The starting design is a 72-residue minibinder that lays a short strand alongside a strand of its target, cysteine dioxygenase from Streptomyces, and rests its third helix near the target's N-terminus.

Target sequence: MQPPREHPVTVAEFAGLACSIAADRSQWEHLVAYDATTRWNHLLRTGPGYEAWLLSWVPGQGSGLHDHGRSSGVLTVLVGTLTERTGRGMRALSEGAQRVFAPGYVHEVVNDTLEPAASLHVYYPGLTEMPMHTSGRCAAHTDPRPVNA

Starting design: NHMSEEEQKELVKKVKKLRKELESEEFREEAFKELRKLRKKYGHIMDKVEFEGFSEEDLLTIFIDFVIALFN

Predicted starting complex, target first:
Amino acid sequence: MQPPREHPVTVAEFAGLACSIAADRSQWEHLVAYDATTRWNHLLRTGPGYEAWLLSWVPGQGSGLHDHGRSSGVLTVLVGTLTERTGRGMRALSEGAQRVFAPGYVHEVVNDTLEPAASLHVYYPGLTEMPMHTSGRCAAHTDPRPVNA
Amino acid sequence: NHMSEEEQKELVKKVKKLRKELESEEFREEAFKELRKLRKKYGHIMDKVEFEGFSEEDLLTIFIDFVIALFN
């Protein structure tokens, strides 16, 4: 039997990486900060073919409607509750929830609760664009920027 | 819901064989039919994770990956 690979390459392995980081608070809890002026984010780790980011969300903060270009992602809620919005409806994401999305998946994440929230985002491949979507204006905004969600 | 160690090993063996068959145009369709059956029976192993934007064939490939990651 061959030894395990040194880094994740499959969806299941990236979900496992995210779960492992989430379960070990010493990897992230001391890093999380909250910023009511500019939504806080922090690049936690880069590896072959992926990036992992920490994001925080004070009440009322949201990502806006967007996708992640060619990247897939694993979103894991670390603290509190977030709401995911799509053209098909809304879904509450409680602490520990994981969402895996394919390239081009369009969504918005928001903290519409009264408590702070934090999340871990693994992107594979790492992000090169994050197109914003506003009612019929998706293609007007493409920017390699800090992670929205 | 609860799988024995022997059942886990048999499932790993089956999905590895089916993954190889997906590489062949001749066996691909039958391999997907078998994977659909296995996913119906064992797909609950992925219940903690929700997937969005994937085709059925992608989800079957993801199911293979989860079986191997969890039980191999």
């Amino acid at each position: 039997m061959q030894p395990p690979r040194e880094h994740p390459v499959t969806v299941a392995e990236f979900a496992g990486l995210a779960c492992s980081i989430a379960a070990d608070r010493s990897q992230w809890e001391h890093l999380v900060a909250y910023d009511a002026t500019t939504r806080w984010n922090h690049l936690l780790r880069t590896g072959p073919g992926y990036e992992a980011w920490l994001l925080s969300w004070v009440p009322g903060q949201g990502s806006g409607l967007h996708d992640h270009g060619r990247s897939s992602g694993v979103l894991t809620v670390l603290v509190g509750t977030l709401t995911e919005r799509t053209g098909r409806g809304m879904r509450a994401l409680s602490e520990g929830a994981q969402r895996v999305f394919a390239p081009g998946y369009v969504h918005e994440v928001v903290n519409d609760t009264l408590e702070p929230a934090a999340s871990l985002h693994v992107y594979y491949p790492g992000l090169t664009e994050m197109p914003m979507h506003t009612s019929g204006r998706c293609a007007a905004h493409t920017d390699p920027r800090p992670v929205n969600a | 819901n609860h799988m024995s160690e022997e059942e886990q090993k048999e499932l790993v063996k089956k999905v590895k064989k089916l993954r190889k068959e997906l590489e062949s145009e001749e066996f691909r369709e039958e391999a997907f039919k078998e994977l659909r059956k296995l996913r119906k029976k064992y797909g609950h192993i992925m219940d903690k994770v929700e997937f969005e934007g994937f085709s059925e064939e992608d989800l079957l490939t993801i199911f293979i990956d989860f079986v191997i990651a969890l039980f191999n």

The structures and binding effects described here are all computed rather than measured, and may be mistaken.

On the binder's strand, E50 and E52 form backbone hydrogen bonds with target Q98, V100 and A102. Both make salt bridges to target R99, and E50 also pairs with target R91. Binder V49, F51 and F54 gather around target V100, while I62, D65 and F66 on the third helix meet target V11, T10 and A12, respectively. This is the first working design, and each variant is built from and compared with the working design of the moment.

## Variant 1: K48->D, F66->I

With K48->D and F66->I, predicted affinity falls far below that of the working design. Loop residue K48 grazes target Q98, whereas aspartate finds no lasting partner. Isoleucine at helix position 66 still meets target A12. The smaller side chain may cover that surface less well, or the charge reversal may be costly, but the two cannot be separated here.

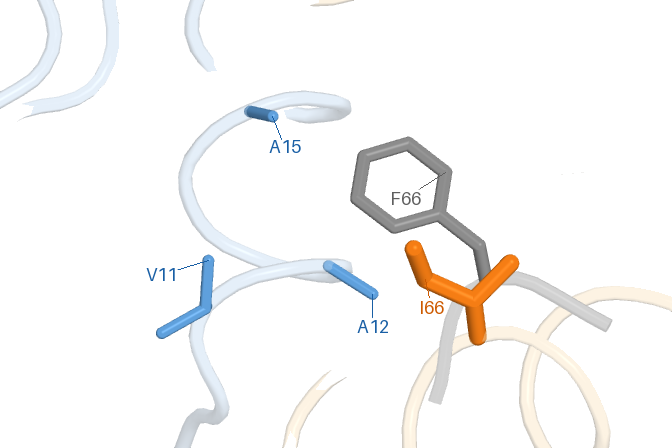
F66->I beside target V11, A12 and A15, with the old side chain gray, the new one orange and target residues blue. Each close-up shows one of several predicted models, with close polar atoms joined by dashes; the text counts only contacts that most of the models share.

## Variant 2: E50->Q, A69->L

Judged against the working design, E50->Q with A69->L improves predicted binding, and both are carried forward. Glutamine keeps the strand's backbone hydrogen bonds but gives up the salt bridges to target R91 and R99. On the third helix, A69 hardly reaches target A12, while leucine settles against A12 and E13. That added nonpolar contact plausibly outweighs the lost charge pairing.

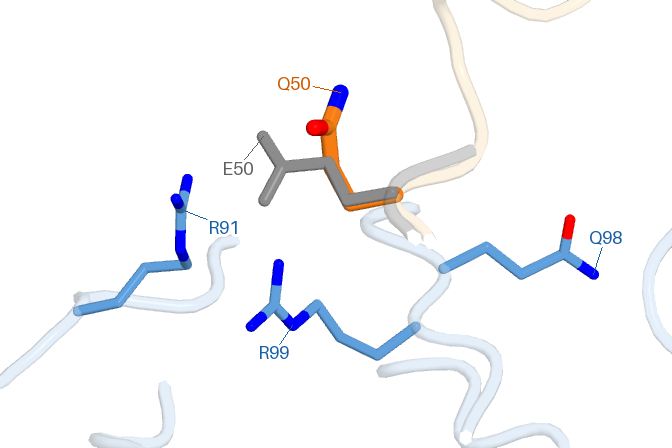
E50->Q near target R91, Q98 and R99.

## Variant 3: K48->Q, F54->Y

Once K48->Q and F54->Y are made, the binder is expected to grip about as tightly as the working design, so neither is kept. Glutamine brushes target Q98 just as lysine does. In the loop after the strand, tyrosine preserves the ring's contacts with target V100, F101 and A102 and adds a hydrogen bond to the F101 backbone, with no evident net benefit.

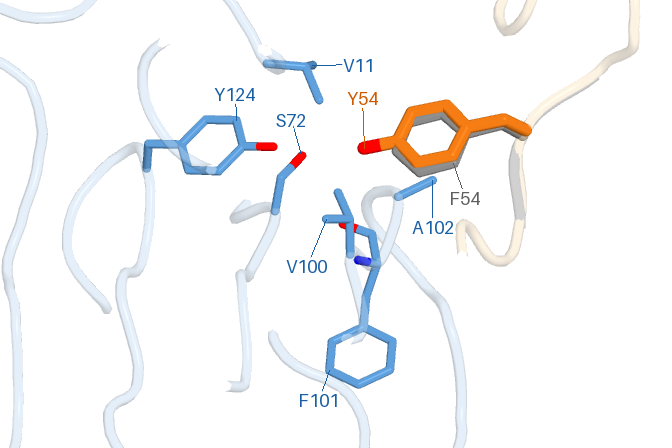
F54->Y with target residues including V100, F101 and A102.

## Variant 4: V49->M, L69->R

The prediction for V49->M with L69->R is a much looser binder, and the pair is dropped. Methionine extends loop position 49 from target Q98 and V100 to A15, and binder F54 gains contact with target V11. Arginine, however, only skims target A12, E13, G16 and L17. Trading a well-seated leucine for a long, charged side chain is the likelier cause.

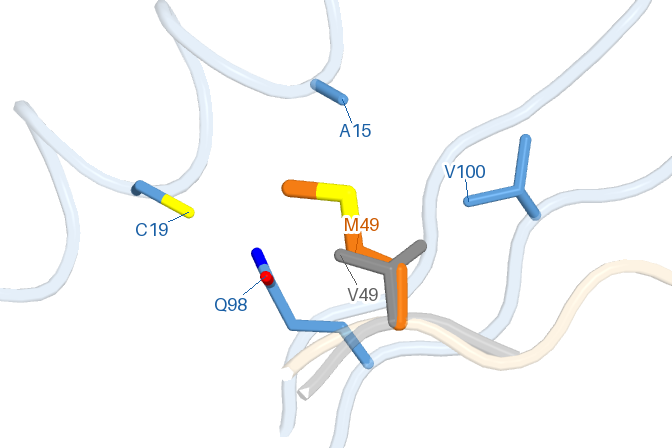
V49->M among target A15, C19, Q98 and V100.

## Variant 5: Q50->K, F51->V

Given Q50->K and F51->V, weaker binding is expected, and the working design stands. These strand positions keep their partners, target Q98, R99 and V100, so the contacts do not explain the loss. Lysine may be repelled by the nearby target arginines, and valine may bury less of target V100 than a phenyl ring does.

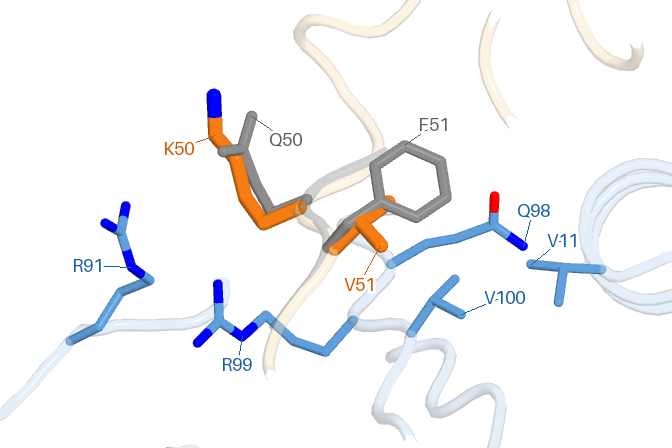
Q50->K and F51->V with target V11, R91, Q98, R99 and V100.

## Variant 6: V49->Y, Q50->E

Computed affinity improves with V49->Y and Q50->E, and this becomes the working design. Tyrosine retains the contacts with target Q98 and V100 and reaches across to A15 on the target's helix. Glutamate, the original residue at 50, restores the salt bridges to target R91 and R99. Broader coverage and complementary charge may both contribute.

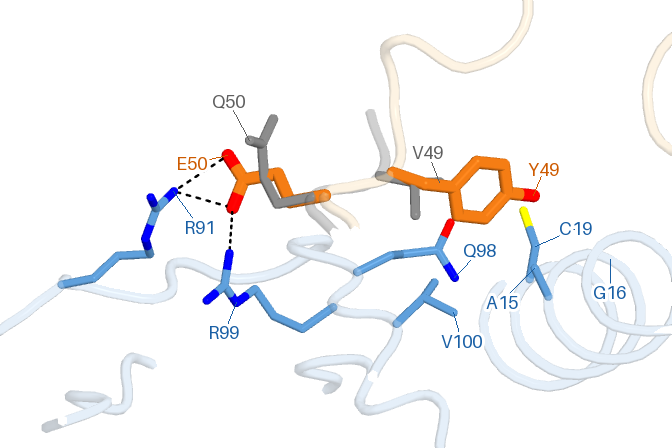
V49->Y and Q50->E with target residues including A15, R91, Q98, R99 and V100.

## Variant 7: D58->T, T61->I

Against the working design, D58->T with T61->I brings no appreciable change in predicted binding and is not adopted. Both sit on the third helix. Threonine at 58 loses a glancing contact with target P8, and position 61 has no regular target partner before or after, which suggests that both lie at the margin of the interface.

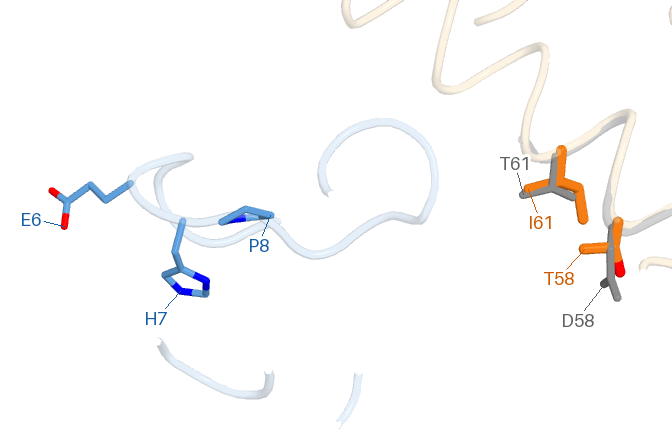
D58->T and T61->I with target E6, H7 and P8.

## Variant 8: K48->D, E50->M

After K48->D and E50->M, the binder is predicted to hold the target more loosely, and neither is retained. Methionine preserves the backbone pairing and lies against target R91 and R99, but cannot form salt bridges with them. Position 48 loses a faint touch on target C19 while still grazing Q98. K48->D also appears in the weakened first variant, so methionine cannot take all the blame.

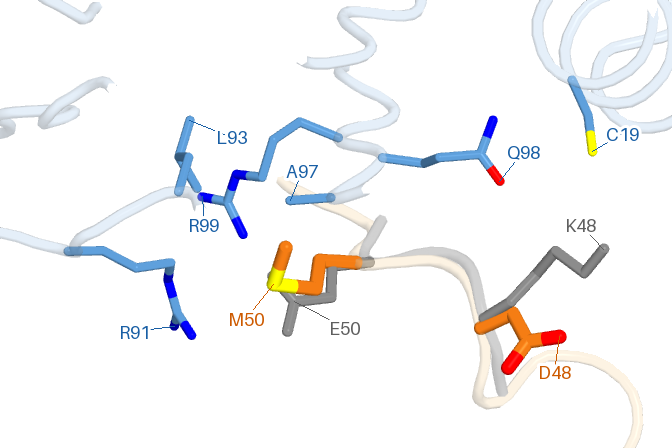
K48->D and E50->M with target residues including C19, R91, Q98 and R99.

## Variant 9: E10->K, F54->Y

For E10->K with F54->Y, modelled binding is on par with the working design, which is unchanged. Binder position 10, on the first helix, makes no sustained target contact. Tyrosine again hydrogen bonds to the backbone of target F101 but loses the contact F54 now has with target V11, and binder E52 gains a salt bridge to target R88. The hydroxyl seems tolerated, its bond perhaps only repaying the cost of leaving water.

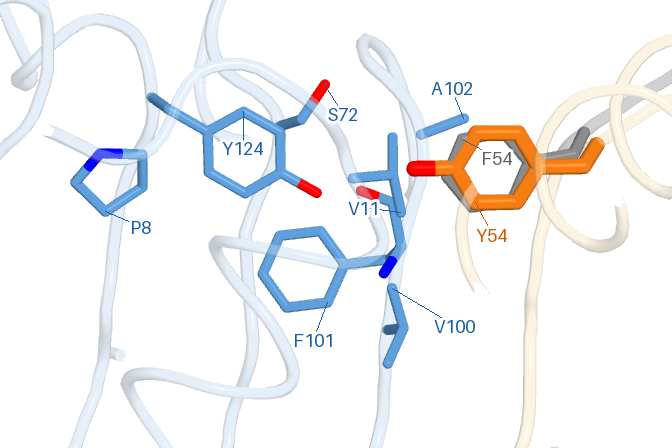
F54->Y with target residues including V11, V100, F101 and A102.

## Variant 10: F27->G, T61->I

Given F27->G and T61->I, binding is expected to be essentially unaltered, and both are set aside. Neither position 27, on the second helix, nor position 61 engages the target steadily in either form. Binder E52 picks up a salt bridge to target R91 without apparent gain. Glycine generally destabilizes helices, a risk that this outcome does not rule out.

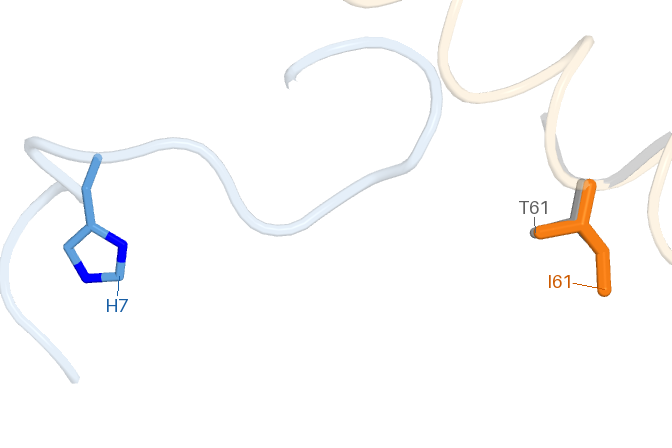
T61->I with target H7.

## Variant 11: F51->M, D58->F

Predicted affinity declines sharply with F51->M and D58->F, so the working design stays. Methionine still contacts target V100, the new phenylalanine reaches target V11, and binder E52 gains a salt bridge to target R91. Nothing in these contacts accounts for the drop. The strand may need the rigid ring at 51, or a bulky residue at 58 may crowd its neighbors.

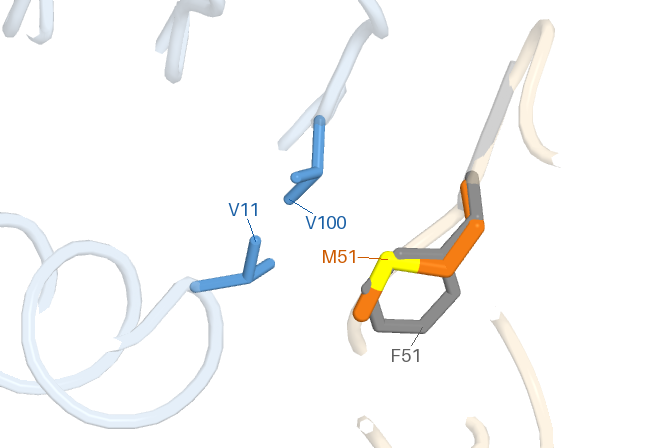
F51->M beside target V11 and V100.

## Variant 12: F54->L, L69->W

Compared with the working design, F54->L with L69->W greatly diminishes predicted binding and is discarded. Beforehand, F54 nestles among target V11, V100, F101 and A102, and L69 rests on target A12. The variant cannot be placed reliably, so its contacts are unknown. Leucine may underfill the first site, or tryptophan may be too large for the second.

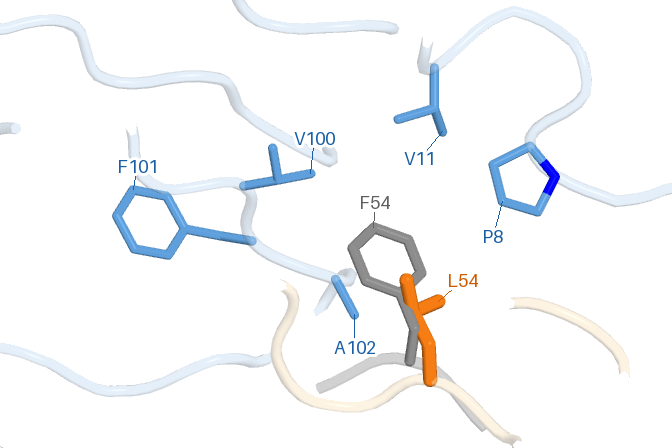
F54->L with target P8, V11, V100, F101 and A102.

## Variant 13: I62->F, D65->K

Once I62->F and D65->K are made, the expected grip is far looser, and neither goes forward. In the working design's third helix, I62 sits against target P8 and V11, and D65 against target V9. No dependable binding arrangement emerges for the variant. A ring might overfill the space at 62, though the charge reversal at 65 could matter as much.

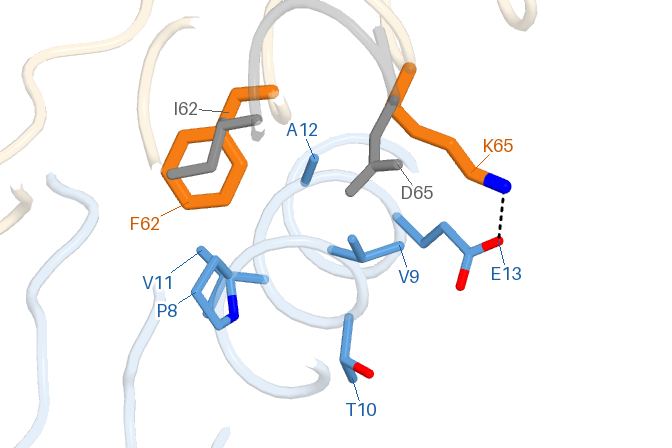
I62->F and D65->K with the target stretch from P8 to E13.

## Variant 14: F51->W, F54->D

The prediction for F51->W with F54->D is a far weaker binder, leaving the working design in place. Both phenylalanines normally lean on target V100, with F54 also covering target V11, F101 and A102. The variant's position on the target is uncertain. Burying aspartate in this nonpolar patch would probably be costly, and tryptophan may add crowding.

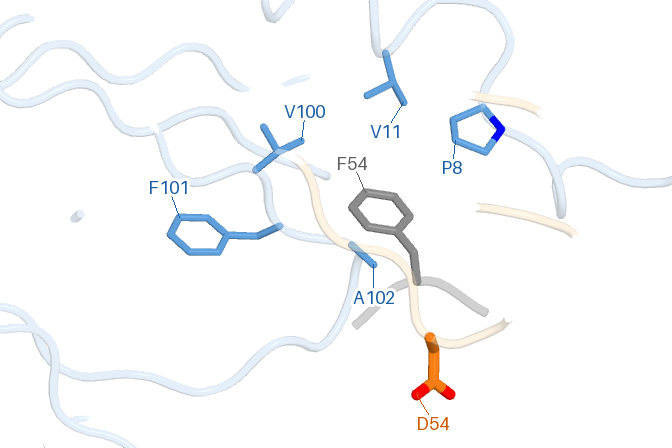
F54->D, with the variant laid onto the earlier design's pose, near target P8, V11, V100, F101 and A102.

## Variant 15: E50->K, D65->A

Given E50->K and D65->A, much weaker binding is expected, and the pair is not kept. Lysine maintains the backbone pairing but loses the salt bridges to target R91 and R99, although binder E52 now pairs with R91. Alanine still touches target V9. Positive charge beside the arginines is a plausible cause, as in variant 5, but removing D65 may also hurt.

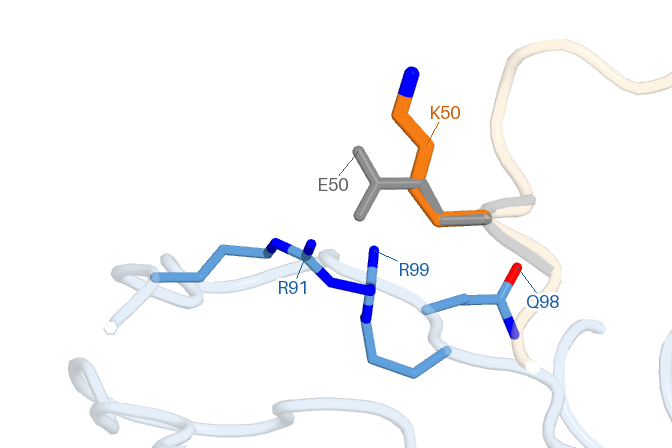
E50->K near target R91, Q98 and R99.

## Variant 16: E50->D, F51->Y

With E50->D and F51->Y, computed affinity declines, and both are left behind. The shorter aspartate keeps the backbone bonds and the salt bridge to target R91, but no longer forms one with R99. Tyrosine meets target V100 as phenylalanine does. Aspartate's shorter reach and poorer fit to strands, or a hydroxyl in nonpolar surroundings, could be responsible.

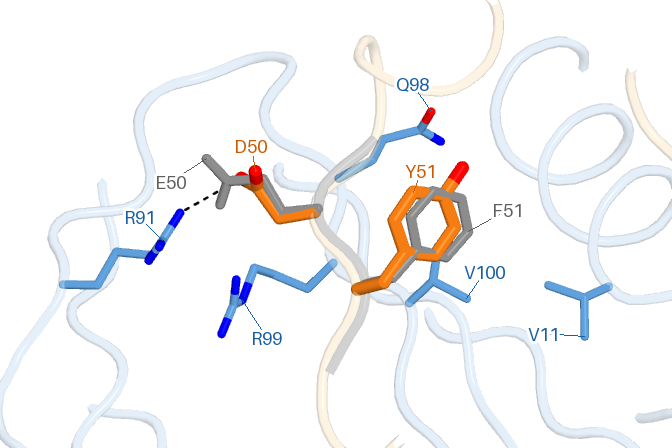
E50->D and F51->Y with target V11, R91, Q98, R99 and V100.

## Variant 17: E50->T, T61->S

Judged against the working design, E50->T with T61->S leaves predicted binding about the same and is not adopted. Threonine forfeits the salt bridges but keeps the strand pairing and adds hydrogen bonds to target R99 and the backbone of Q98. Position 61 stays disengaged. The new bonds and threonine's preference for strands may compensate, suggesting that a negative charge at 50 is not essential.

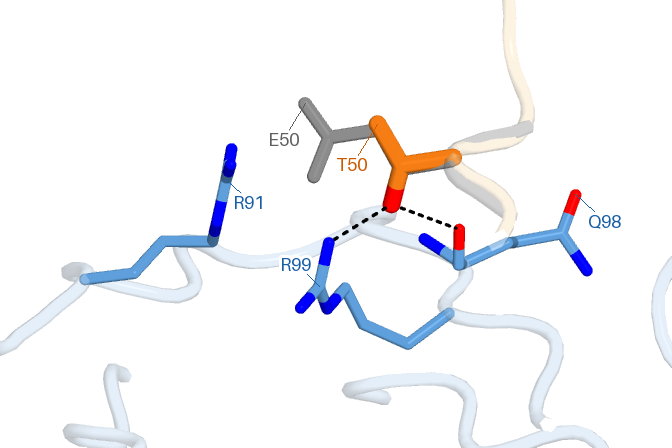
E50->T near target R91, Q98 and R99.

## Variant 18: G53->A, I62->M

After G53->A and I62->M, the binder is predicted to grip far more loosely, and neither is retained. G53, just past the strand, lightly touches target A102, whereas alanine presses against target Y105. Methionine keeps contact with target V11 but loses P8. The loop may need glycine's backbone freedom, or the helix may rely on isoleucine's branched shape.

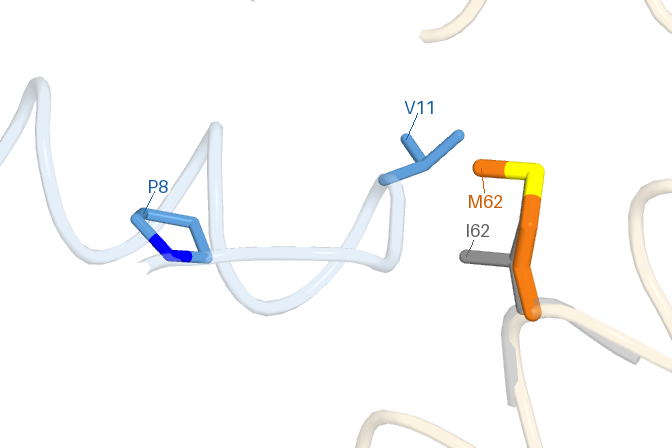
I62->M beside target P8 and V11.

## The final design and what the target wants

The best design overall is variant 6, which is predicted to bind far better than the start and has a confidently modelled interface. It carries V49->Y and A69->L, with position 50 back at glutamate.

Final design: NHMSEEEQKELVKKVKKLRKELESEEFREEAFKELRKLRKKYGHIMDKYEFEGFSEEDLLTIFIDFVILLFN

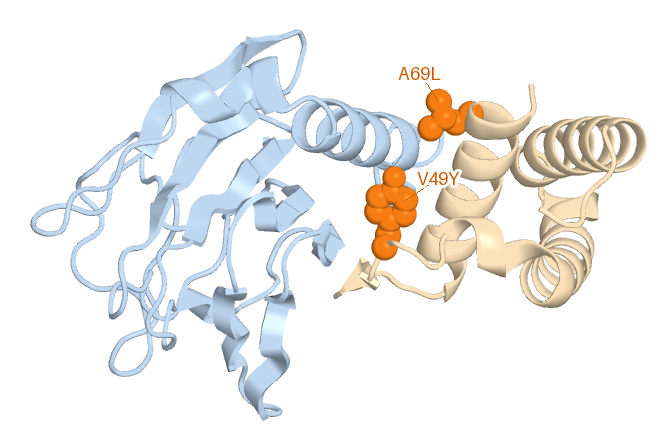
The final complex, with the target pale blue, the binder pale orange and the changed side chains, Y49 and L69, as orange spheres.

The predictions favor a binder whose positions 50 and 52 pair backbone to backbone with target Q98, V100 and A102. Glutamates there complement target R91 and R99. Threonine appears to serve about as well at 50, while variants with lysine, methionine or aspartate there all fare worse.

Around the strand, the predictions favor aromatic side chains: tyrosine at 49 reaching target A15, phenylalanine at 51 on target V100, and phenylalanine or tyrosine at 54 against target V100, F101 and A102. On the third helix, they favor nonpolar residues, with isoleucine at 62 on target P8 and V11, and phenylalanine at 66 and leucine at 69 on target A12. The changes tried at binder positions 10, 27 and 61 make little computed difference.

Because the mutations come in pairs, cautions about any single one are inferences. With that limit, the predictions favor keeping F51, G53, I62, D65 and F66, and avoiding aspartate at 48, positive charge at 50, loss of the ring at 54, phenylalanine at 58, and arginine or tryptophan at 69.